# Side-chain replacements in a minibinder for a bacterial heavy-metal-associated domain protein

The target was a bacterial protein containing a heavy-metal-associated domain, and the sequence used may represent just one domain of it.

Target sequence: MNDTALKNKVIQTLLDIIPHLEIAHHIPGRIRLRISFSGIESLQGVDLGNHVNQIPGILSVRVNALALSAVVEYDPERLDPGLWEALAGLKDRPEQTKEVVDRLLALWG

The starting design was an 80-residue helical minibinder: SPFIKSIAEEFKKYLILYKNGEMTQKELKKELRKLIKRLKKSDTQAARVVIHVLKFLLRKPKIDADKEIRFADQLIESAN

The site spanned two neighboring parts of the target. One was a helical stretch bearing F37, I40, E41, L43, Q44 and G45. The other ran from V63 to L68, with A65, L66 and A67 in a loop between strands. The binder faced them mainly with helices 3 and 4.

All structures and effects on binding described here were computed, and none was measured in an experiment. Each mutant was built from, and compared with, the best design up to that point, called the baseline. Replacements always refer to binder residues.

## 1. H52M

H52M was disfavored by the calculation and was not kept. In helix 3, the binder's H52 had rested against target F37 and E41, hydrogen bonding to the backbone of the first and the side chain of the second. The mutant could not be placed reliably on the target. Methionine has neither the flat ring nor the polar nitrogens of histidine, and either loss may have mattered.

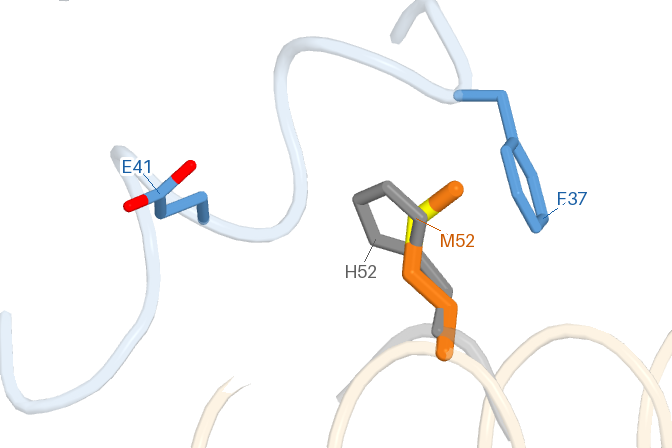
H52M is shown near target F37 and E41, with the old side chain gray, the new one orange and target residues blue, as in all close-ups. Only one of the repeated predictions is pictured each time, with dashes for its possible hydrogen bonds; some don't hold up in repeat predictions, and the text doesn't count them.

## 2. K67Q

The calculation was essentially indifferent to K67Q, so the baseline stood. Lysine and glutamine at this helix 4 position both lay against target G45. Glycine offers no charged partner, which probably explains why the positive charge was dispensable.

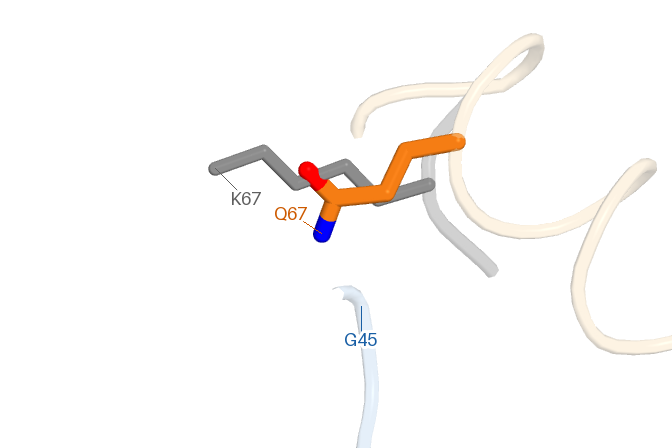
K67Q is shown beside target G45.

## 3. F56N

F56N was favored by the calculation and became the baseline. The phenylalanine in helix 3 had leaned on target E41 and Q44, both polar, whereas asparagine hydrogen bonded to Q44. A small amide plausibly suited this surface better than a hydrophobic ring.

The interface also shifted elsewhere. Binder S78 gained a hydrogen bond to the backbone of target A65, binder Q45 lost touch with target L68, and binder H52 gave up its hydrogen bonds to target F37 and E41. Those histidine bonds were evidently not indispensable.

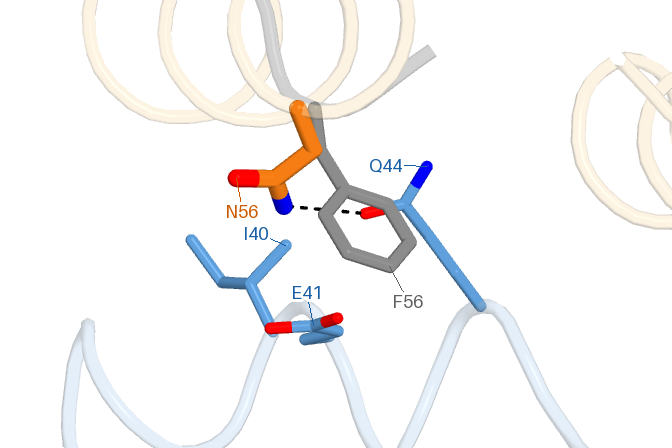
F56N is shown with target I40, E41 and Q44.

## 4. V49F

The calculation strongly disfavored V49F, and it was discarded. The binder's V49, in helix 3, had nestled among target F37, I40, L66 and L68, where the two parts of the site met. With phenylalanine there was no dependable model of the complex. The ring was hydrophobic like its surroundings, but probably too large for the space.

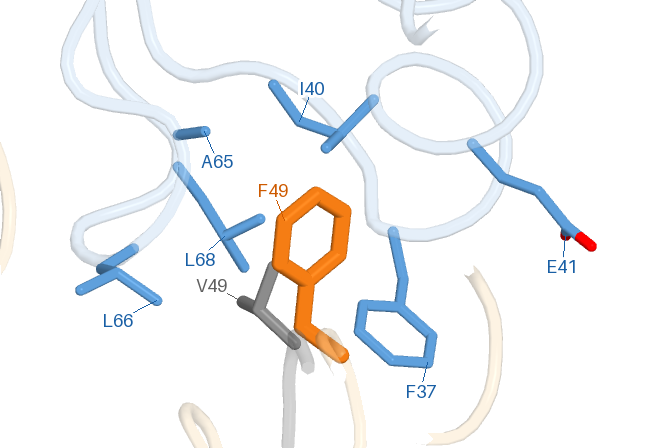
V49F is shown among target F37, I40, E41, A65, L66 and L68.

## 5. A79L

A79L was disfavored by the calculation, leaving the baseline unchanged. Alanine near the end of helix 4 had only grazed target L66, and leucine made fuller contact. However, binder I4 in helix 1 lost its own contact with that residue, and binder S78 lost its hydrogen bond to the backbone of target A65. The added bulk seems to have disturbed more than it contributed.

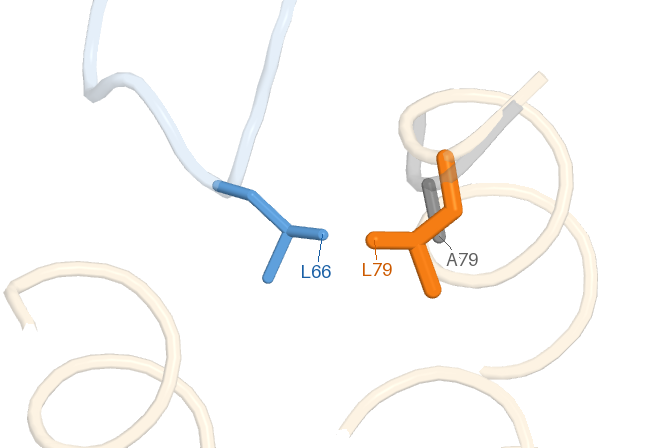
A79L is shown next to target L66.

## 6. V49W

V49W was also strongly disfavored by the calculation and was dropped. Where valine had fitted between target F37, I40, L66 and L68, tryptophan left the binder's position uncertain. A second aromatic side chain with the same result supported the inference that room here was limited.

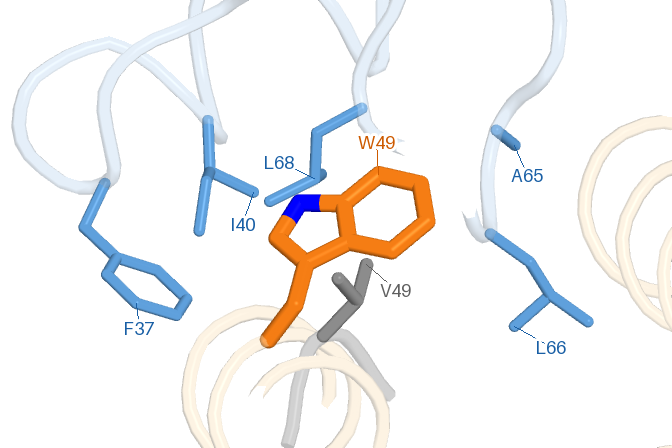
V49W is shown among target F37, I40, A65, L66 and L68.

## 7. F71A

F71A was disfavored by a wide margin in the calculation, so phenylalanine stayed. From helix 4, its ring had covered target L43, Q44 and A65, while alanine reached only Q44. Binder N56 and E68 also lost their hydrogen bonds to target Q44. New contacts, from binder Q45 to target L68 and from binder R70 to the backbone of target G45, did not compensate. The ring probably both buried nonpolar surface and steadied the polar contacts nearby.

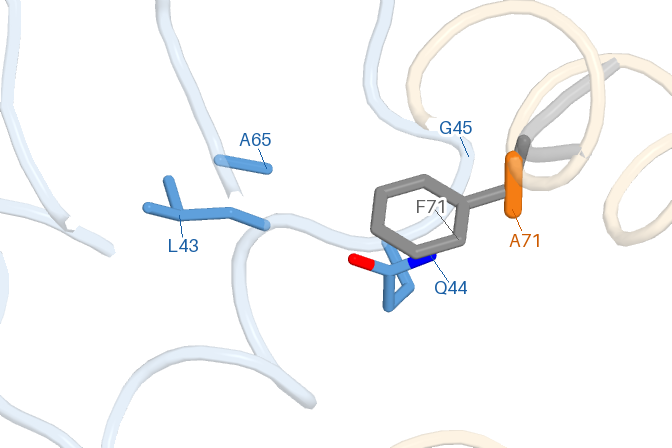
F71A is shown with target L43, Q44, G45 and A65.

## 8. V49I+F71T+L75M

The calculation strongly disfavored V49I+F71T+L75M, and none of the three was kept. The mutant altered the valine among the target's hydrophobic residues, the ring over target L43, Q44 and A65, and the helix 4 leucine against target L66. No trustworthy complex emerged. Losing the ring was a plausible contributor, given F71A, but the blame could not be divided.

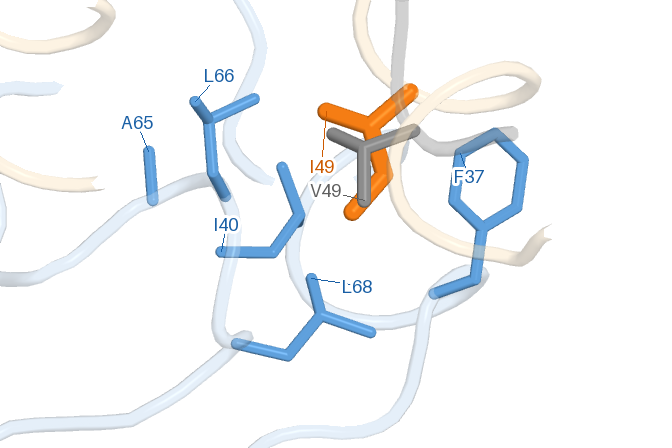
V49I, one of the three replacements, is shown among target F37, I40, A65, L66 and L68.

## 9. V49I

On its own, V49I was disfavored by the calculation and was set aside. Isoleucine touched the same target residues as valine: F37, I40, L66 and L68. Around it, though, binder I4 and A46 lost contact with target L66, and binder Q45 lost its hydrogen bond to that residue's backbone. One extra carbon may have been enough to nudge the binder away from the loop.

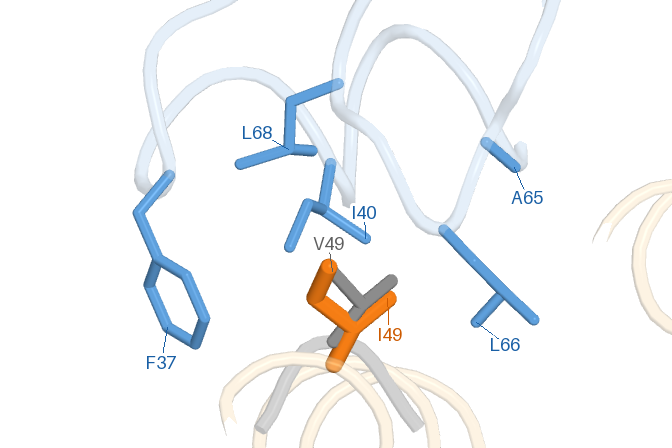
V49I is shown with target F37, I40, A65, L66 and L68.

## 10. Q45Y

Q45Y was strongly favored by the calculation and joined F56N in the baseline. The binder's glutamine, in helix 3, had hydrogen bonded to the backbone of target L66 and A67. Tyrosine instead lay against target F37, A67 and L68, while binder V49 lost contact with target I40. Covering these nonpolar side chains with a broad ring was apparently worth more than the hydrogen bonds. Unlike position 49, this position seemed to have room for an aromatic residue.

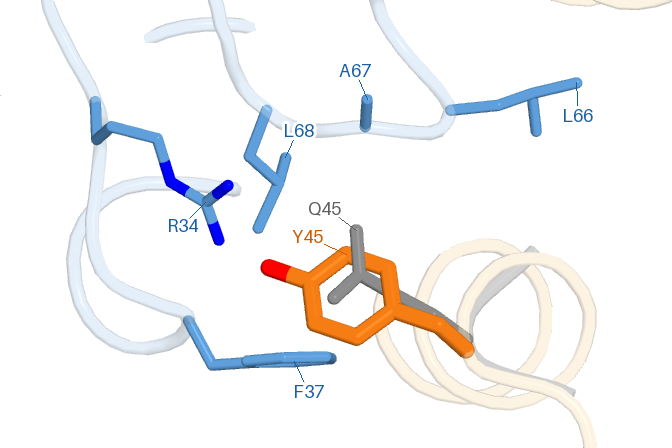
Q45Y is shown with target R34, F37, L66, A67 and L68.

## 11. L57Y+L75V+S78Q

L57Y+L75V+S78Q was heavily disfavored by the calculation and went no further. Binder L57, in helix 3, had only brushed target Q44, and binder L75 had rested on target L66. Binder S78 had touched target N64 and L66 while hydrogen bonding to the backbone of A65. The mutant had no reliable placement. Shortening one side chain and lengthening another may have spoiled the fit of helix 4 against the loop, though the tyrosine could also have been responsible.

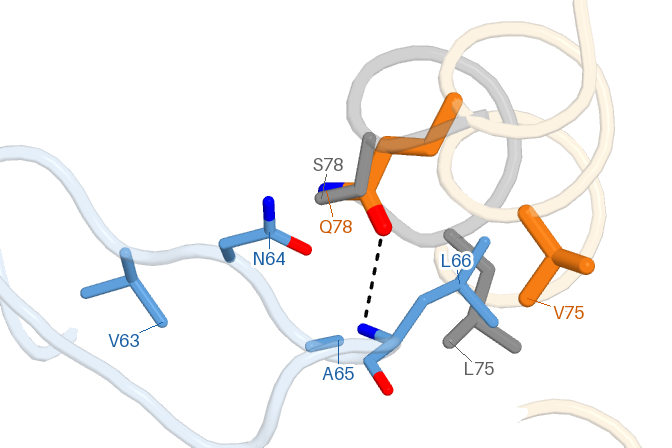
S78Q and L75V are shown near target V63, N64, A65 and L66.

## 12. V53T

The calculation strongly disfavored V53T, and the baseline was retained. The binder's V53, in helix 3, had contacted target Q44 and hydrogen bonded to it through its own backbone. Threonine kept the contact but lost the bond. The two side chains are nearly the same shape, and this modest difference in contacts did not readily explain so large a penalty.

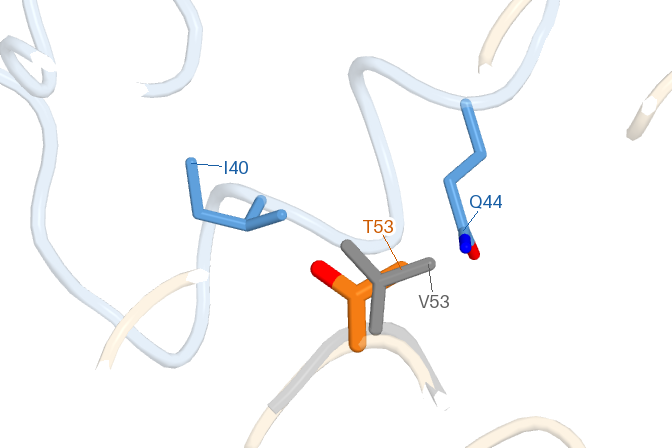
V53T is shown beside target I40 and Q44.

## 13. S78N

S78N was strongly disfavored by the calculation and was not adopted. Serine had sat against target N64 and L66 and bonded to the backbone of A65. Asparagine can also donate hydrogen bonds, yet this mutant gave no credible binding arrangement, so there were no new contacts to reveal the cause.

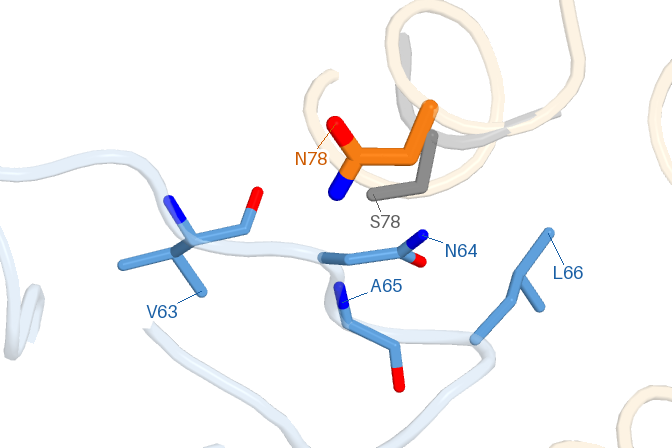
S78N is shown near target V63, N64, A65 and L66, with the mutant laid onto the earlier design's pose.

## 14. V53I

V53I, too, was strongly disfavored by the calculation, and valine remained. Isoleucine preserved both the side-chain contact and the backbone hydrogen bond with target Q44. The losses came elsewhere: binder Y45 parted from target L68, and binder E68 no longer bonded to target Q44. The larger side chain may have shifted how the binder sat.

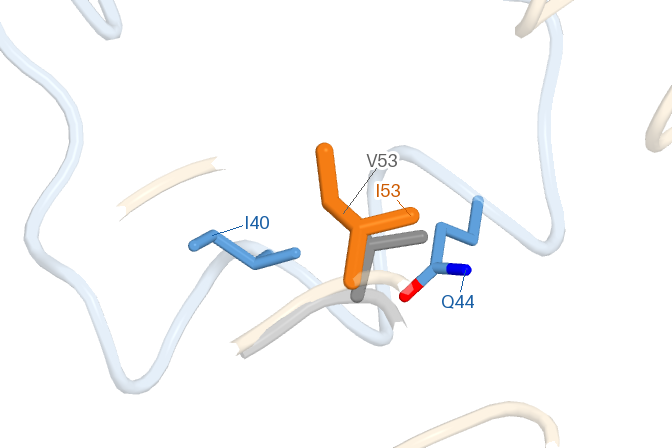
V53I is shown beside target I40 and Q44.

## 15. R48Q+N56E+K67S

The calculation disfavored R48Q+N56E+K67S by a large margin, and the mutant was discarded. Binder R48, in helix 3, had lain against target F37, binder N56 had bonded to target Q44, and binder K67 had skimmed target Q44 and G45. The new complex could not be modelled with confidence. Removing two positive charges and adding a negative one near target E41 may have been unfavorable, but no replacement could be singled out.

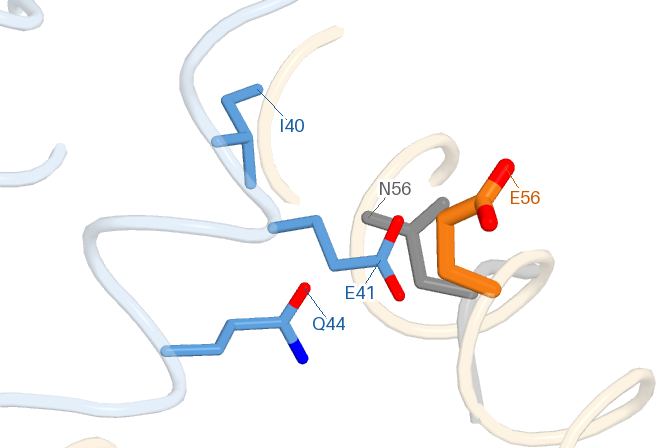
N56E is shown near target I40, E41 and Q44, with the mutant laid onto the earlier design's pose.

## 16. V53T+E68Q+S78N

V53T+E68Q+S78N was favored by the calculation, and all three replacements entered the baseline. In helix 4, binder Q68 kept the glutamate's hydrogen bond to target Q44 and added bonding to its backbone, a reasonable role for an amide that both donates and accepts. Binder T53 maintained valine's interactions with target Q44, including the backbone bond. Binder N78 reproduced serine's contacts with target N64, A65 and L66. In a binder loop, K60 gained a salt bridge to target E41.

V53T and S78N had each been strongly disfavored alone, so their effects depended on context. E68Q may have made them acceptable, but it was never tested separately, and the gain belonged to the combination.

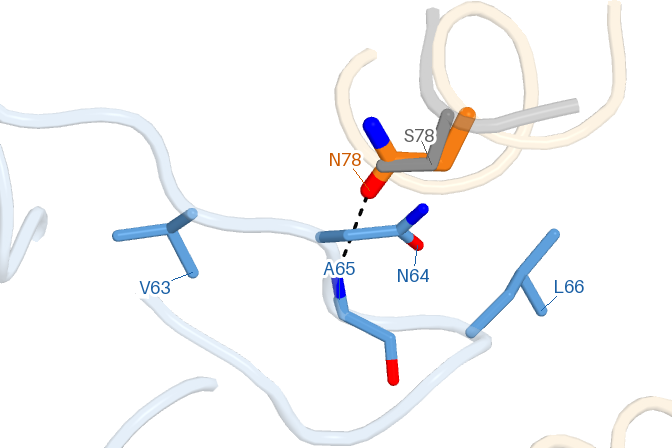
S78N, one of the three replacements, is shown with target V63, N64, A65 and L66.

## 17. N78V

N78V was strongly disfavored by the calculation, so asparagine stayed. It had touched target N64 and L66 and bonded to the backbone of A65, whereas valine yielded no reliable complex. Valine's side chain cannot hydrogen bond, which may have mattered, although the S78N mutant had shown that polarity alone was not enough.

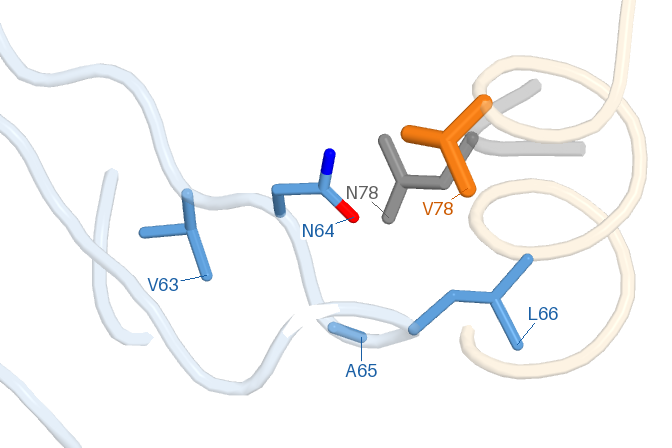
N78V is shown near target V63, N64, A65 and L66, with the mutant laid onto the earlier design's pose.

## 18. V49I

On this baseline, V49I was strongly disfavored by the calculation and was again left out. Valine had contacted target F37, I40, L66 and L68, but with isoleucine the binder's placement became uncertain. The penalty exceeded that in mutant 9, perhaps because the intervening replacements had left even less room to adjust.

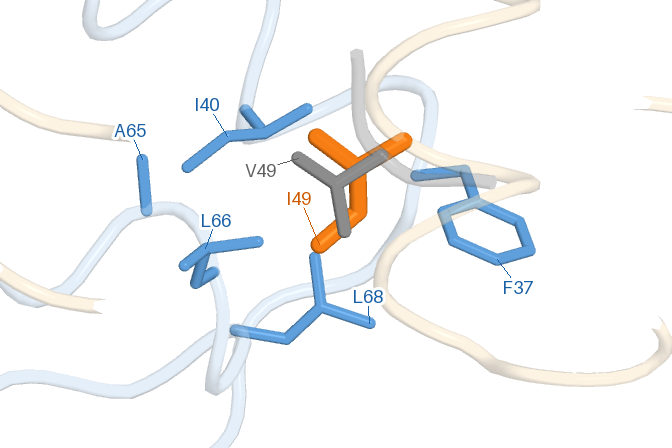
V49I is shown among target F37, I40, A65, L66 and L68.

## What this target wants from a binder

The best design was mutant 16, carrying Q45Y+V53T+F56N+E68Q+S78N. The calculation strongly favored it over the start, and its interface was predicted with confidence.

Final sequence: SPFIKSIAEEFKKYLILYKNGEMTQKELKKELRKLIKRLKKSDTYAARVVIHTLKNLLRKPKIDADKQIRFADQLIENAN

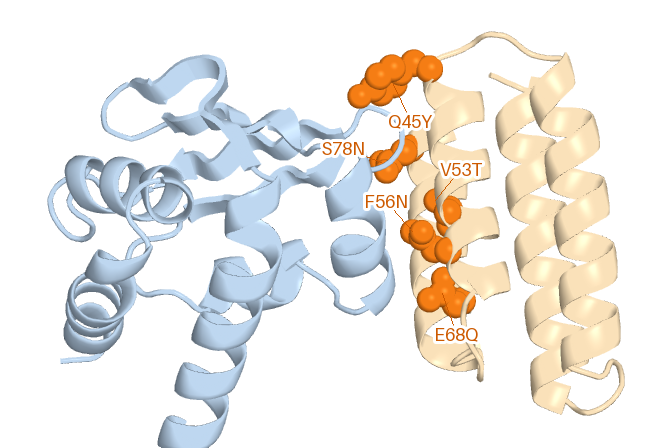
The whole final complex is shown with the target pale blue, the binder pale orange and the side chains that differ from the start as orange spheres.

The predictions favored a closely fitted hydrophobic center. At binder position 49, valine suited the space between target F37, I40, L66 and L68, and every larger residue tried was disfavored. Aromatic rings were favored to either side: binder Y45 over target F37, A67 and L68, and binder F71 over target L43, Q44 and A65. Binder H52 was preferred to methionine beside target F37, while binder I4 and L75 covered target L66.

Around that center, the predictions favored hydrogen-bonding side chains. Target Q44 was a hub, engaged by the amides of binder N56 and Q68 and by binder T53, while binder N78 reached the backbone of target A65. The last three were supported only as a set. In the final model, binder K60 also paired with target E41, and binder R70 and Q74 bonded to the target's backbone, though these positions were never varied.

The predictions argued against added bulk at binder positions 49, 53 and 79, removal of the ring at 71, a hydrophobic ring at 56, and valine at 78. They also cautioned against assuming that a replacement would behave the same way once other positions had changed.